Target, a putative phage-associated repressor from Mammaliicoccus: MVSENKLSEQISLLRTKNGWTQQKLADELQVSKQSISYWETGRKAPKMKKIEEMAKLFNVSVSYILDGKSNSTYNSTAETIAAHLDGELTEDELQKVLEYVDFIKHQSK

Starting antibody Fv: VH: QVQLKQSGPGLVQPSQSLSITCTVSGFSLTNYDVHWVRQSPGKGLEWLGLIDSEGDAEYSPAFISRLSISEDNSKSQVFFKMNSLQADDTAIYFCARLDVIDNSAGMAYWGQGTSVTVSS VL: DIVMTQSQKFMSTTVGDRVSITCKASQNVGNDLAWYQQKPGQSPKLLIYSASSRYTGVPDRFTGSGSGTDFTLTISNMQSEDLADYFCQQFKQYPFYTFGGGTKLEIK

Predicted structure:
Amino acid sequence: MVSENKLSEQISLLRTKNGWTQQKLADELQVSKQSISYWETGRKAPKMKKIEEMAKLFNVSVSYILDGKSNSTYNSTAETIAAHLDGELTEDELQKVLEYVDFIKHQSK
Amino acid sequence: QVQLKQSGPGLVQPSQSLSITCTVSGFSLTNYDVHWVRQSPGKGLEWLGLIDSEGDAEYSPAFISRLSISEDNSKSQVFFKMNSLQADDTAIYFCARLDVIDNSAGMAYWGQGTSVTVSS
Amino acid sequence: DIVMTQSQKFMSTTVGDRVSITCKASQNVGNDLAWYQQKPGQSPKLLIYSASSRYTGVPDRFTGSGSGTDFTLTISNMQSEDLADYFCQQFKQYPFYTFGGGTKLEIK
């Protein structure tokens, strides 16, 4: 009944691709194994601060964690972000801008 | 050697408040949620609420108007307070912690229980 | 709210027998179900998690089965110390982890 969450799938994918147990990821993020299990099963979402920590930890963009786009399929995100900013943003638009900024950082560094 | 130890009064007058302290050892409150459950002869086991590892509480809808759960991490203590007790609140009150195994869970660790009688 | 139903409140059996205690969920909980044993004056003790996995230290005679909505705790070779109340609990719907009403097992 609970809807599937792309975020939960991405967290599990990134952890297992690193060869880590849930306990190892919990230790790296200074949270409980329970928190990791909740995030990966979609029972509870991580706070944005923890999503940002995971992005740094796995060397991926926040947007990759949130919506599952492949790191290997970079679009011209720098072009898109640079062209768009022209005023007040809704919270949803701000989230998208932050995702694009984070993506550029991981792409060009 | 995970332990949860409970304290608090056993006899409460109607309309009074119940306060129970759950003191934990063998784990940190920053790493585990603490749940509250009560047991009465008429209703069996009822989930009441929790405080999560980030200090945020969740409450059963049936109790949210009169239940408050808080913590002091430096003392390893969780505080349970329920207001406006009535006779049907007579129960044994437990704090408990989950164990999470392979994305599954169970309440593996329980306090000893606090028997609460709400007298007329 | 997911309602957990244990249809038998009391069950009688004899030492050495096989007993099956049932638990039904009002909606699909997958394998997110635990079983507990509680003896008089004691806190509940976790027996089974994930519908069928024995928790540490639980004797082999306790077996959990089922998935979805219908679950069974089976006790083979009943012992006198198995006299207790038995409860199921779902862990599907965070945070509202509801319990079954319990089944009291009597040896006689």

All structures and binding outcomes described here come from computation, and none has been measured. Binder residues are labelled HC (heavy chain) or LC (light chain) and are numbered sequentially along each chain.

The site on the target combines a helical surface, including Gln34, Ser37, Tyr38 and Thr41, with loops bearing Val31, Ser32 and the basic Arg43, Lys44 and Lys47. In the starting design, the first lead, acidic residues meet those positive charges: LC Asp32 pairs with target Arg43, HC Asp52 with target Lys44, and HC Glu54 and Asp56 with target Lys47.

## Variant 1: HC 54 and LC 94

With leucine in place of HC Glu54 and histidine in place of LC Tyr94, predicted affinity falls sharply. In the current lead, the CDR-H2 glutamate forms a salt bridge with target Lys47, and the CDR-L3 tyrosine rests against target Tyr38 and Lys44. The variant cannot be placed reliably, so its contacts are unknown. Leucine cannot keep the charge pair and histidine offers a smaller ring, so either could be responsible.

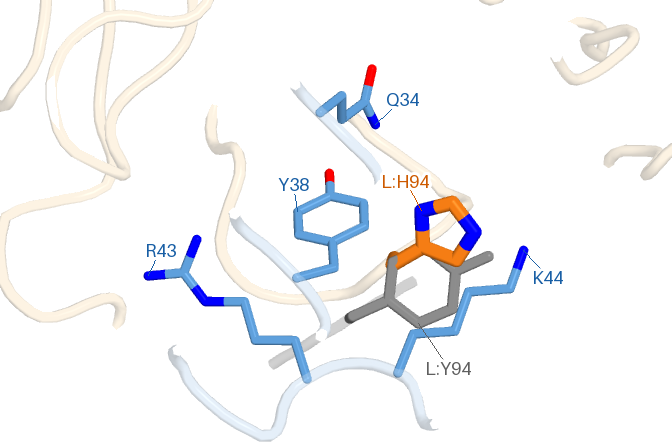
Histidine (orange) in place of LC Tyr94 (gray), with target Gln34, Tyr38, Arg43 and Lys44 in blue. Throughout, dashed lines are the polar contacts of just the one model drawn; only those that persist from model to model count as bonds in the text.

## Variant 2: HC 101 and LC 94

Tyrosine in place of HC Ile101, together with leucine in place of LC Tyr94, is expected to hurt badly. The isoleucine, in CDR-H3, only grazes target Lys33, and no dependable binding geometry emerges after the change. Added bulk there, or loss of the aromatic ring beside target Tyr38 and Lys44, could explain the drop.

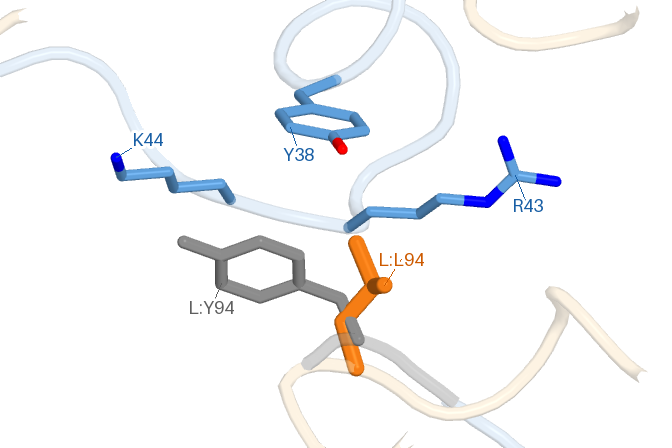
Leucine in place of LC Tyr94, overlaid on the earlier design's pose, with target Tyr38, Arg43 and Lys44.

## Variant 3: LC 27 and LC 94

A variant with arginine in place of LC Gln27 and phenylalanine in place of LC Tyr94 is predicted to bind worse. The glutamine, in CDR-L1, has no lasting contact with the target, and the variant's placement is uncertain. Phenylalanine keeps the ring, so the missing hydroxyl may matter, although extra positive charge could also be unwelcome near a basic site.

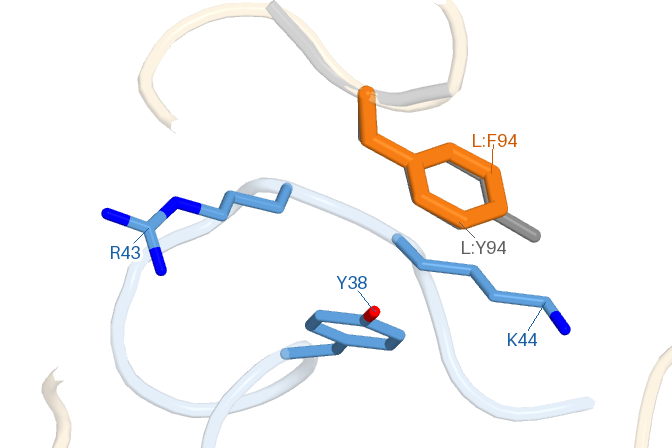
Phenylalanine in place of LC Tyr94, superposed on the earlier design's pose, with target Tyr38, Arg43 and Lys44.

## Variant 4: HC 31 and LC 32

Histidine in place of HC Asn31 and tyrosine in place of LC Asp32 leave predicted binding essentially unchanged. Where the CDR-H1 asparagine only brushes target Val31 and Ser32, histidine lies against Val31, hydrogen-bonds to the target Gln30 backbone and makes a backbone hydrogen bond with Ser32. The CDR-L1 tyrosine trades a salt bridge with target Arg43 for packing against it. Gains and losses may cancel, and neither mutation is kept.

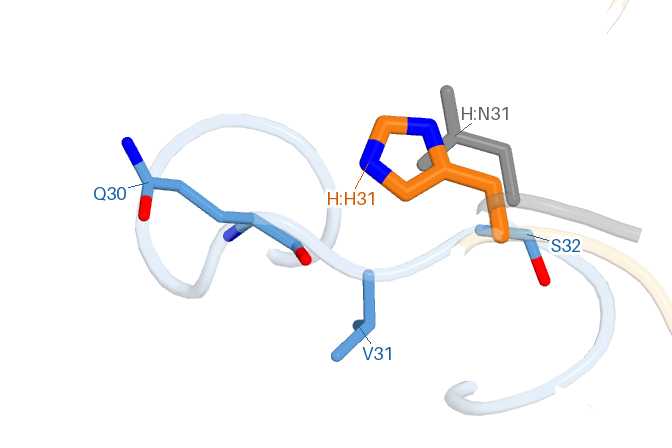
Histidine in place of HC Asn31, with target Gln30, Val31 and Ser32.

## Variant 5: LC 94

Aspartate in place of LC Tyr94 reduces predicted binding. An acid might seem a natural partner for target Lys44, but the variant yields no trustworthy complex. Since this mutation stands alone, it suggests that the tyrosine's broad contact with target Tyr38 and Lys44 is worth more than another negative charge.

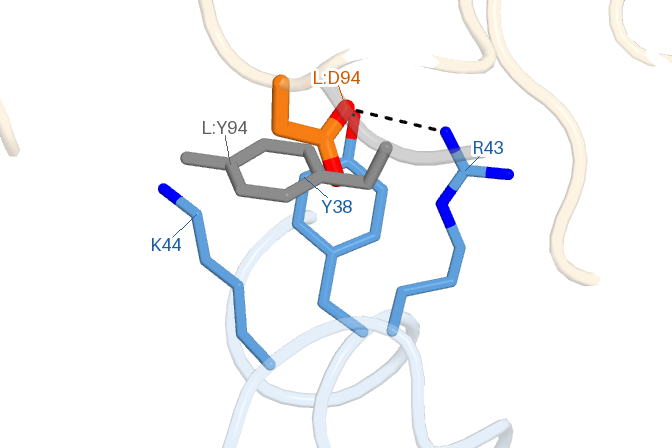
Aspartate in place of LC Tyr94, with target Tyr38, Arg43 and Lys44.

## Variant 6: HC 33

Proline in place of HC Asp33 is expected to hurt greatly. This CDR-H1 aspartate sits against target Gln34 and hydrogen-bonds to it, whereas the variant has no well-defined placement. Proline removes both the carboxylate and the backbone NH while restricting the loop, which probably disrupts this polar contact.

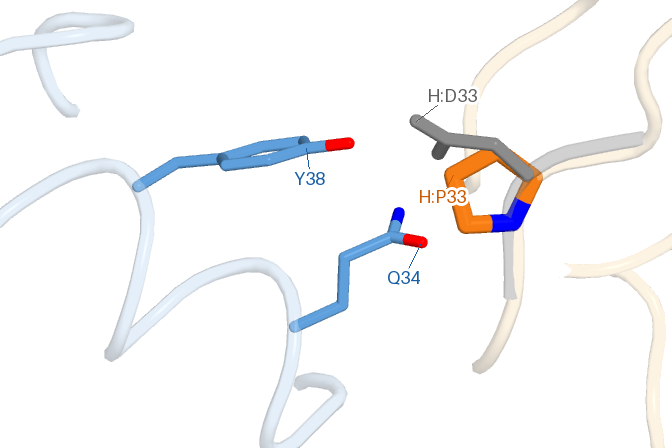
Proline in place of HC Asp33, overlaid on the earlier design's pose, with target Gln34 and Tyr38.

## Variant 7: HC 108

With leucine in place of HC Ala108, predicted affinity rises, and this variant becomes the current lead. Neither residue, at the base of CDR-H3, makes a persistent target contact, but the interface shifts elsewhere. HC Asp33 exchanges its hydrogen bond to target Gln34 for a hydrogen bond and packing with target Tyr38. HC Ser53 gains a hydrogen bond to target Ser32, while HC Asn103 loses those to target Gln22 and Ser37. The larger side chain may act indirectly, by changing how the loop is supported.

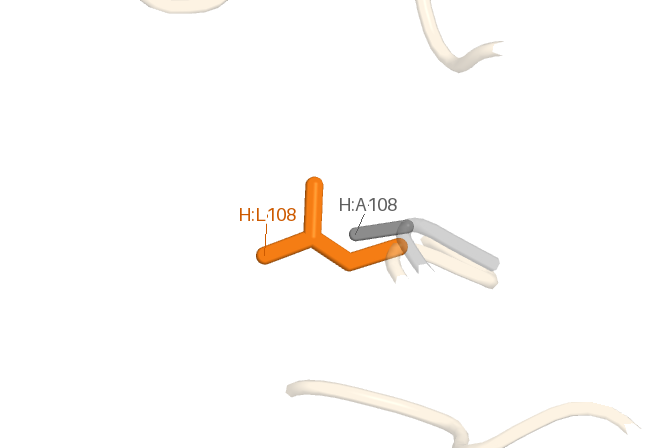
Leucine in place of HC Ala108, with the old binder overlaid on the new pose and no target residue near enough to draw.

## Variant 8: HC 32

Tryptophan in place of HC Tyr32 gives a variant predicted to bind much worse. The tyrosine has only a glancing contact with target Gln34, and the new complex is too uncertain to interpret. The bulkier ring may not fit within CDR-H1, next to HC Asp33.

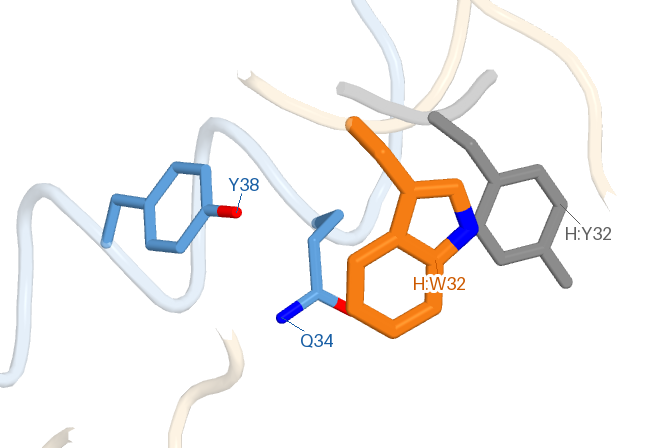
Tryptophan in place of HC Tyr32, with target Gln34 and Tyr38.

## Variant 9: HC 30 and HC 32

Phenylalanine in place of HC Thr30 and leucine in place of HC Tyr32 strongly reduce predicted binding. Before and after, HC 30 skims target Ser32 and HC 32 skims target Gln34, with phenylalanine also just reaching target Val31. Farther away, HC Val100 loses its packing against target Tyr38. Alongside variant 8, this hints that HC Tyr32 helps shape the loops, though the phenylalanine may share the blame.

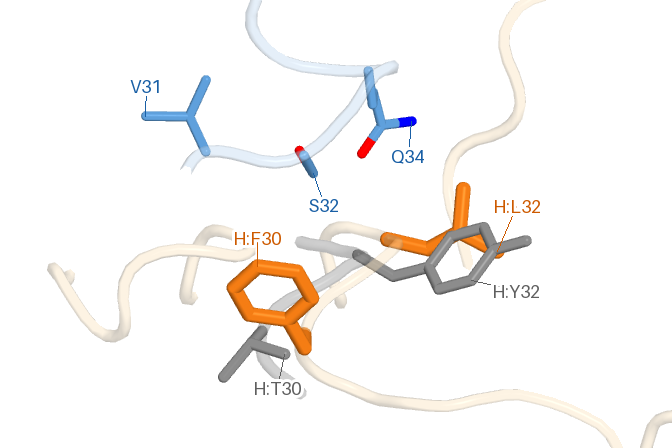
Phenylalanine in place of HC Thr30 and leucine in place of HC Tyr32, with target Val31, Ser32 and Gln34.

## Variant 10: HC 103

Histidine in place of HC Asn103 is expected to hurt. This CDR-H3 position stays against target Thr41 but loses its backbone hydrogen bond with target Arg43. HC Leu98 and Val100 also come away from target Tyr38, while LC Tyr94 gains contact with it. The ring seems to alter how the whole loop sits.

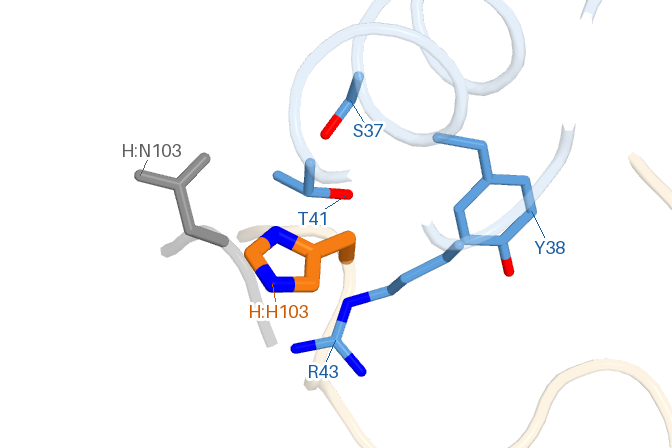
Histidine in place of HC Asn103, with the old binder overlaid on the new pose, and target Ser37, Tyr38, Thr41 and Arg43.

## Variant 11: HC 31 and HC 105

With glycine in place of HC Asn31 and valine in place of HC Ala105, predicted binding is improved, and both mutations join the current lead. Glycine, like asparagine, only grazes target Ser32 and Gln34. Valine reaches from CDR-H3 to lie against target Arg43, where alanine makes no consistent contact, and HC Val100 gains packing with target Ser37. A branched nonpolar group suits arginine's aliphatic stem, but the contributions of the two mutations cannot be separated.

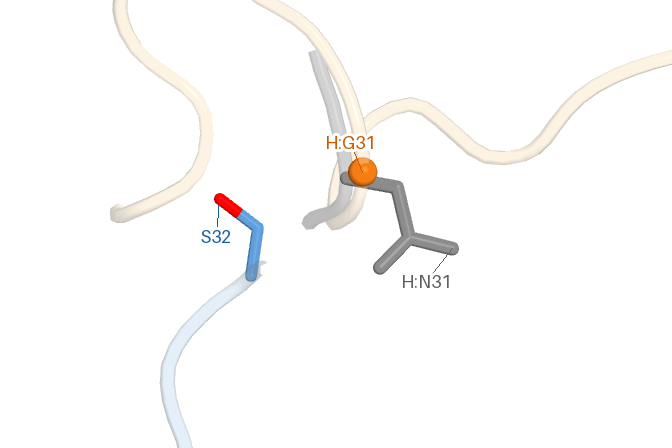
Glycine in place of HC Asn31, with target Ser32.

## Variant 12: HC 98

Methionine in place of HC Leu98 is expected to help, and it is carried into the current lead. This CDR-H3 position keeps its backbone hydrogen bond with target Gln34 but no longer packs against target Tyr38. The contacts do not explain the gain. The flexible, unbranched side chain may simply fit the loop more easily.

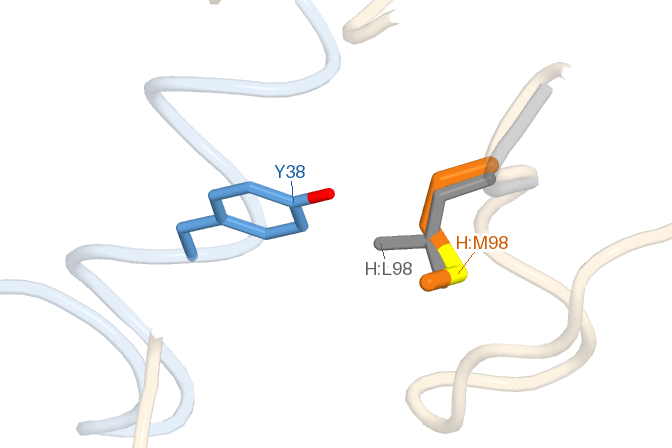
Methionine in place of HC Leu98, with target Tyr38.

## Variant 13: HC 99 and HC 104

With valine in place of HC Asp99 and threonine in place of HC Ser104, predicted affinity falls steeply. Within CDR-H3, HC 99 loses its faint contact with target Gln34, while HC 104 still brushes target Arg43. HC Asp33 and Met98 lose their backbone hydrogen bonds with target Gln34, and HC Asp33 its hydrogen bond to target Tyr38, although HC Val105 now meets that ring. HC Asp99 may help organize this polar network.

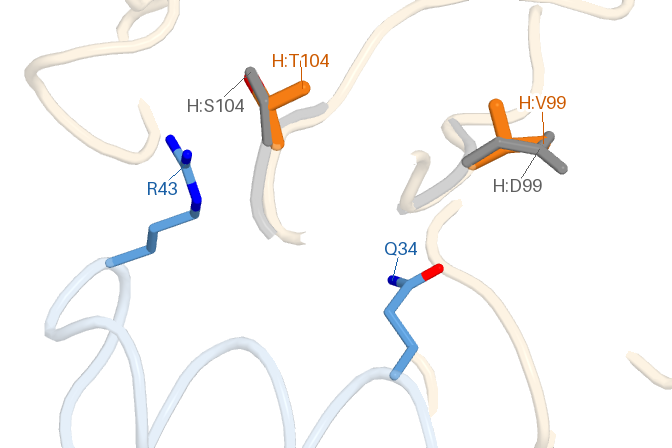
Threonine in place of HC Ser104 and valine in place of HC Asp99, with target Gln34 and Arg43.

## Variant 14: HC 31

Proline in place of HC Gly31 greatly reduces predicted binding. The position goes from light contact with target Ser32 and Gln34 to a backbone hydrogen bond with Ser32, and HC Val105 gains contact with target Tyr38. However, HC Asp33 loses its backbone hydrogen bond with target Gln34 and its hydrogen bond to Tyr38. The rigid ring probably distorts CDR-H1 at the expense of these more valuable contacts.

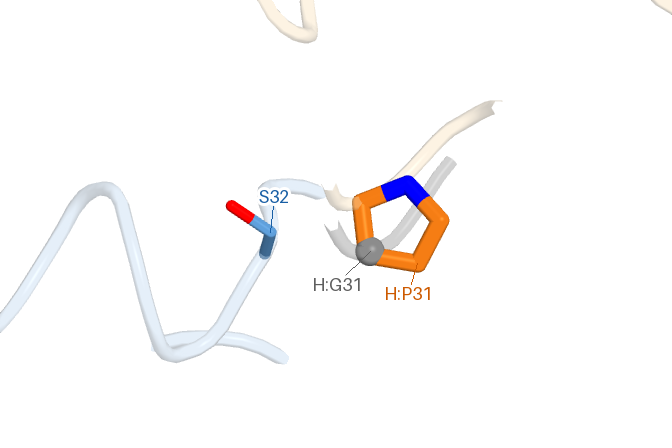
Proline in place of HC Gly31, with target Ser32.

## Variant 15: HC 100 and LC 32

A variant with threonine in place of HC Val100 and glutamate in place of LC Asp32 is predicted to bind far worse. The CDR-H3 valine nestles against target Gln34, Ser37 and Tyr38, whereas threonine, similar in shape but polar, holds no stable contact. Glutamate keeps the salt bridge to target Arg43, though its extra length could shift the binder.

The HC Glu54 salt bridge to target Lys47 disappears, as do backbone hydrogen bonds from HC Met98 to target Gln34 and from HC Asn103 to target Arg43. New packing of HC Ile101 against target Gln34 and LC Tyr94 against target Tyr38 apparently does not compensate.

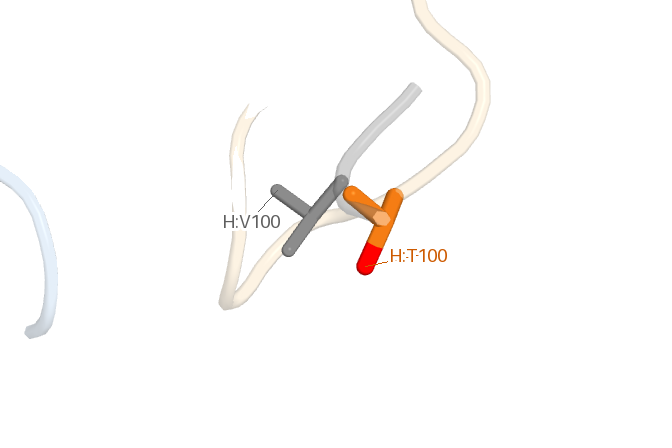
Threonine in place of HC Val100, with the old binder superposed on the new pose and no target residue near enough to draw.

## Variant 16: HC 103 and HC 104

Aspartate in place of HC Asn103 and threonine in place of HC Ser104 leave predicted affinity about level, and neither is kept. Aspartate retains the backbone hydrogen bond with target Arg43 but gives up packing against target Thr41. Threonine turns a marginal contact with target Arg43 into a hydrogen bond, while HC Val105 loses its packing there. Threonine's tolerance here points toward the HC Asp99 mutation as the likelier problem in variant 13.

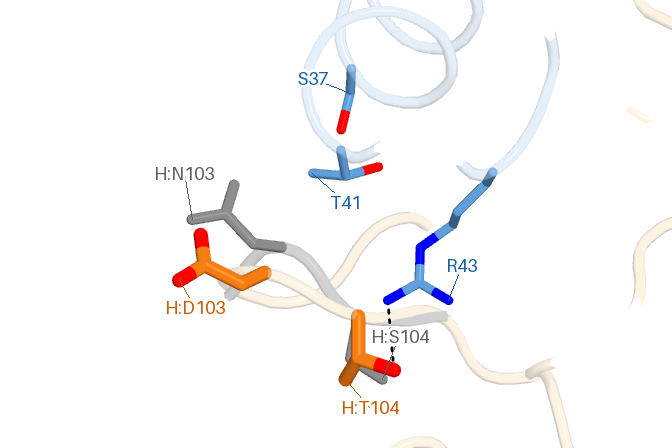
Aspartate in place of HC Asn103 and threonine in place of HC Ser104, with target Ser37, Thr41 and Arg43.

## Variant 17: HC 31

Serine in place of HC Gly31 is expected to make little difference, so the current lead keeps glycine. Both residues only skim target Ser32 and Gln34. Glycine's unusual flexibility therefore seems unnecessary at this position.

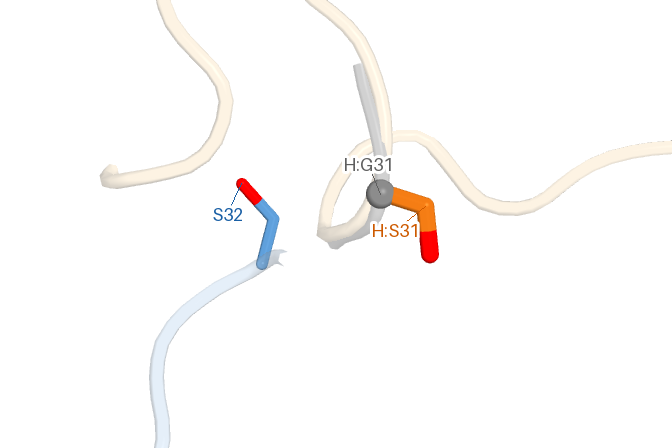
Serine in place of HC Gly31, with target Ser32.

## Variant 18: HC 104

With arginine in place of HC Ser104, predicted binding is effectively unchanged, and the mutation is not adopted. Like serine, arginine makes only slight contact with target Arg43, while HC Asn103 regains hydrogen bonds to target Gln22 and Ser37. The side chain may point toward solvent, which would explain why its size and charge are tolerated.

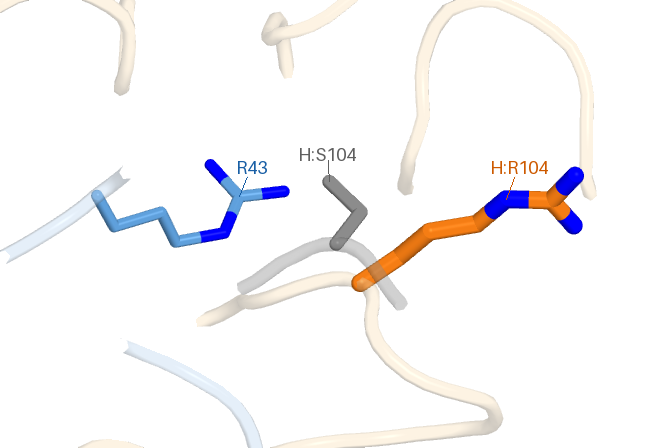
Arginine in place of HC Ser104, with target Arg43.

## The final lead

Variant 12 is the best design overall and is predicted to bind far better than the start. It carries glycine in place of HC Asn31, methionine in place of HC Leu98, valine in place of HC Ala105 and leucine in place of HC Ala108. Its interface is modelled with confidence.

Final sequence: VH: QVQLKQSGPGLVQPSQSLSITCTVSGFSLTGYDVHWVRQSPGKGLEWLGLIDSEGDAEYSPAFISRLSISEDNSKSQVFFKMNSLQADDTAIYFCARMDVIDNSVGMLYWGQGTSVTVSS VL: DIVMTQSQKFMSTTVGDRVSITCKASQNVGNDLAWYQQKPGQSPKLLIYSASSRYTGVPDRFTGSGSGTDFTLTISNMQSEDLADYFCQQFKQYPFYTFGGGTKLEIK

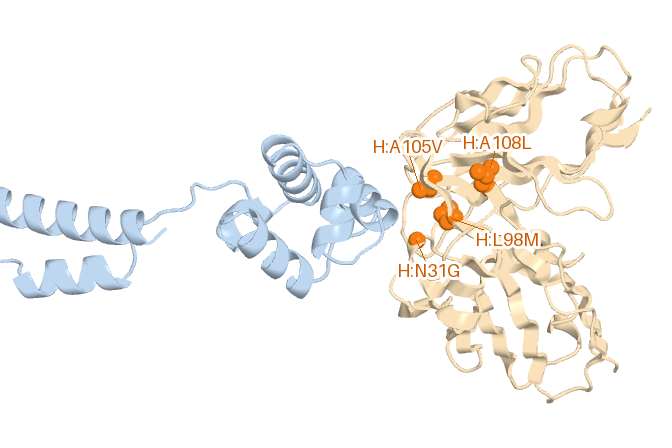
The whole final complex, with the target in pale blue, the binder in pale orange and side chains that differ from the start as orange spheres.

## What this target wants

The predictions favor acidic residues facing the target's basic loop: LC Asp32 for Arg43, HC Asp52 for Lys44, and HC Glu54 and Asp56 for Lys47. None of these is mutated alone, so their individual worth is uncertain. Tyrosine is favored at LC 94, where it lies against target Lys44 and hydrogen-bonds to it.

On the helix, the favored design has HC Asp33 hydrogen-bonded to target Gln34 and Tyr38, HC Met98 making a backbone hydrogen bond with Gln34, and the compact, nonpolar HC Val100 covering target Gln34, Ser37 and Tyr38. Around these, HC Ser53 hydrogen-bonds to target Ser32 and Ser35, HC Asn103 meets target Thr41 and Arg43, and HC Val105 rests against Arg43. Behind the interface, leucine is preferred to alanine at HC 108.

HC 31 and HC 104 appear to allow some variety. The predictions disfavor proline at HC 31 or 33, histidine at HC 103, and the tested replacements of HC Tyr32 and LC Tyr94. On the evidence of paired mutations only, they also caution against changing HC Asp99 or Val100. Above all, they favor preserving the contacts around target Gln34 and Tyr38 over adding new ones at the edge of the site.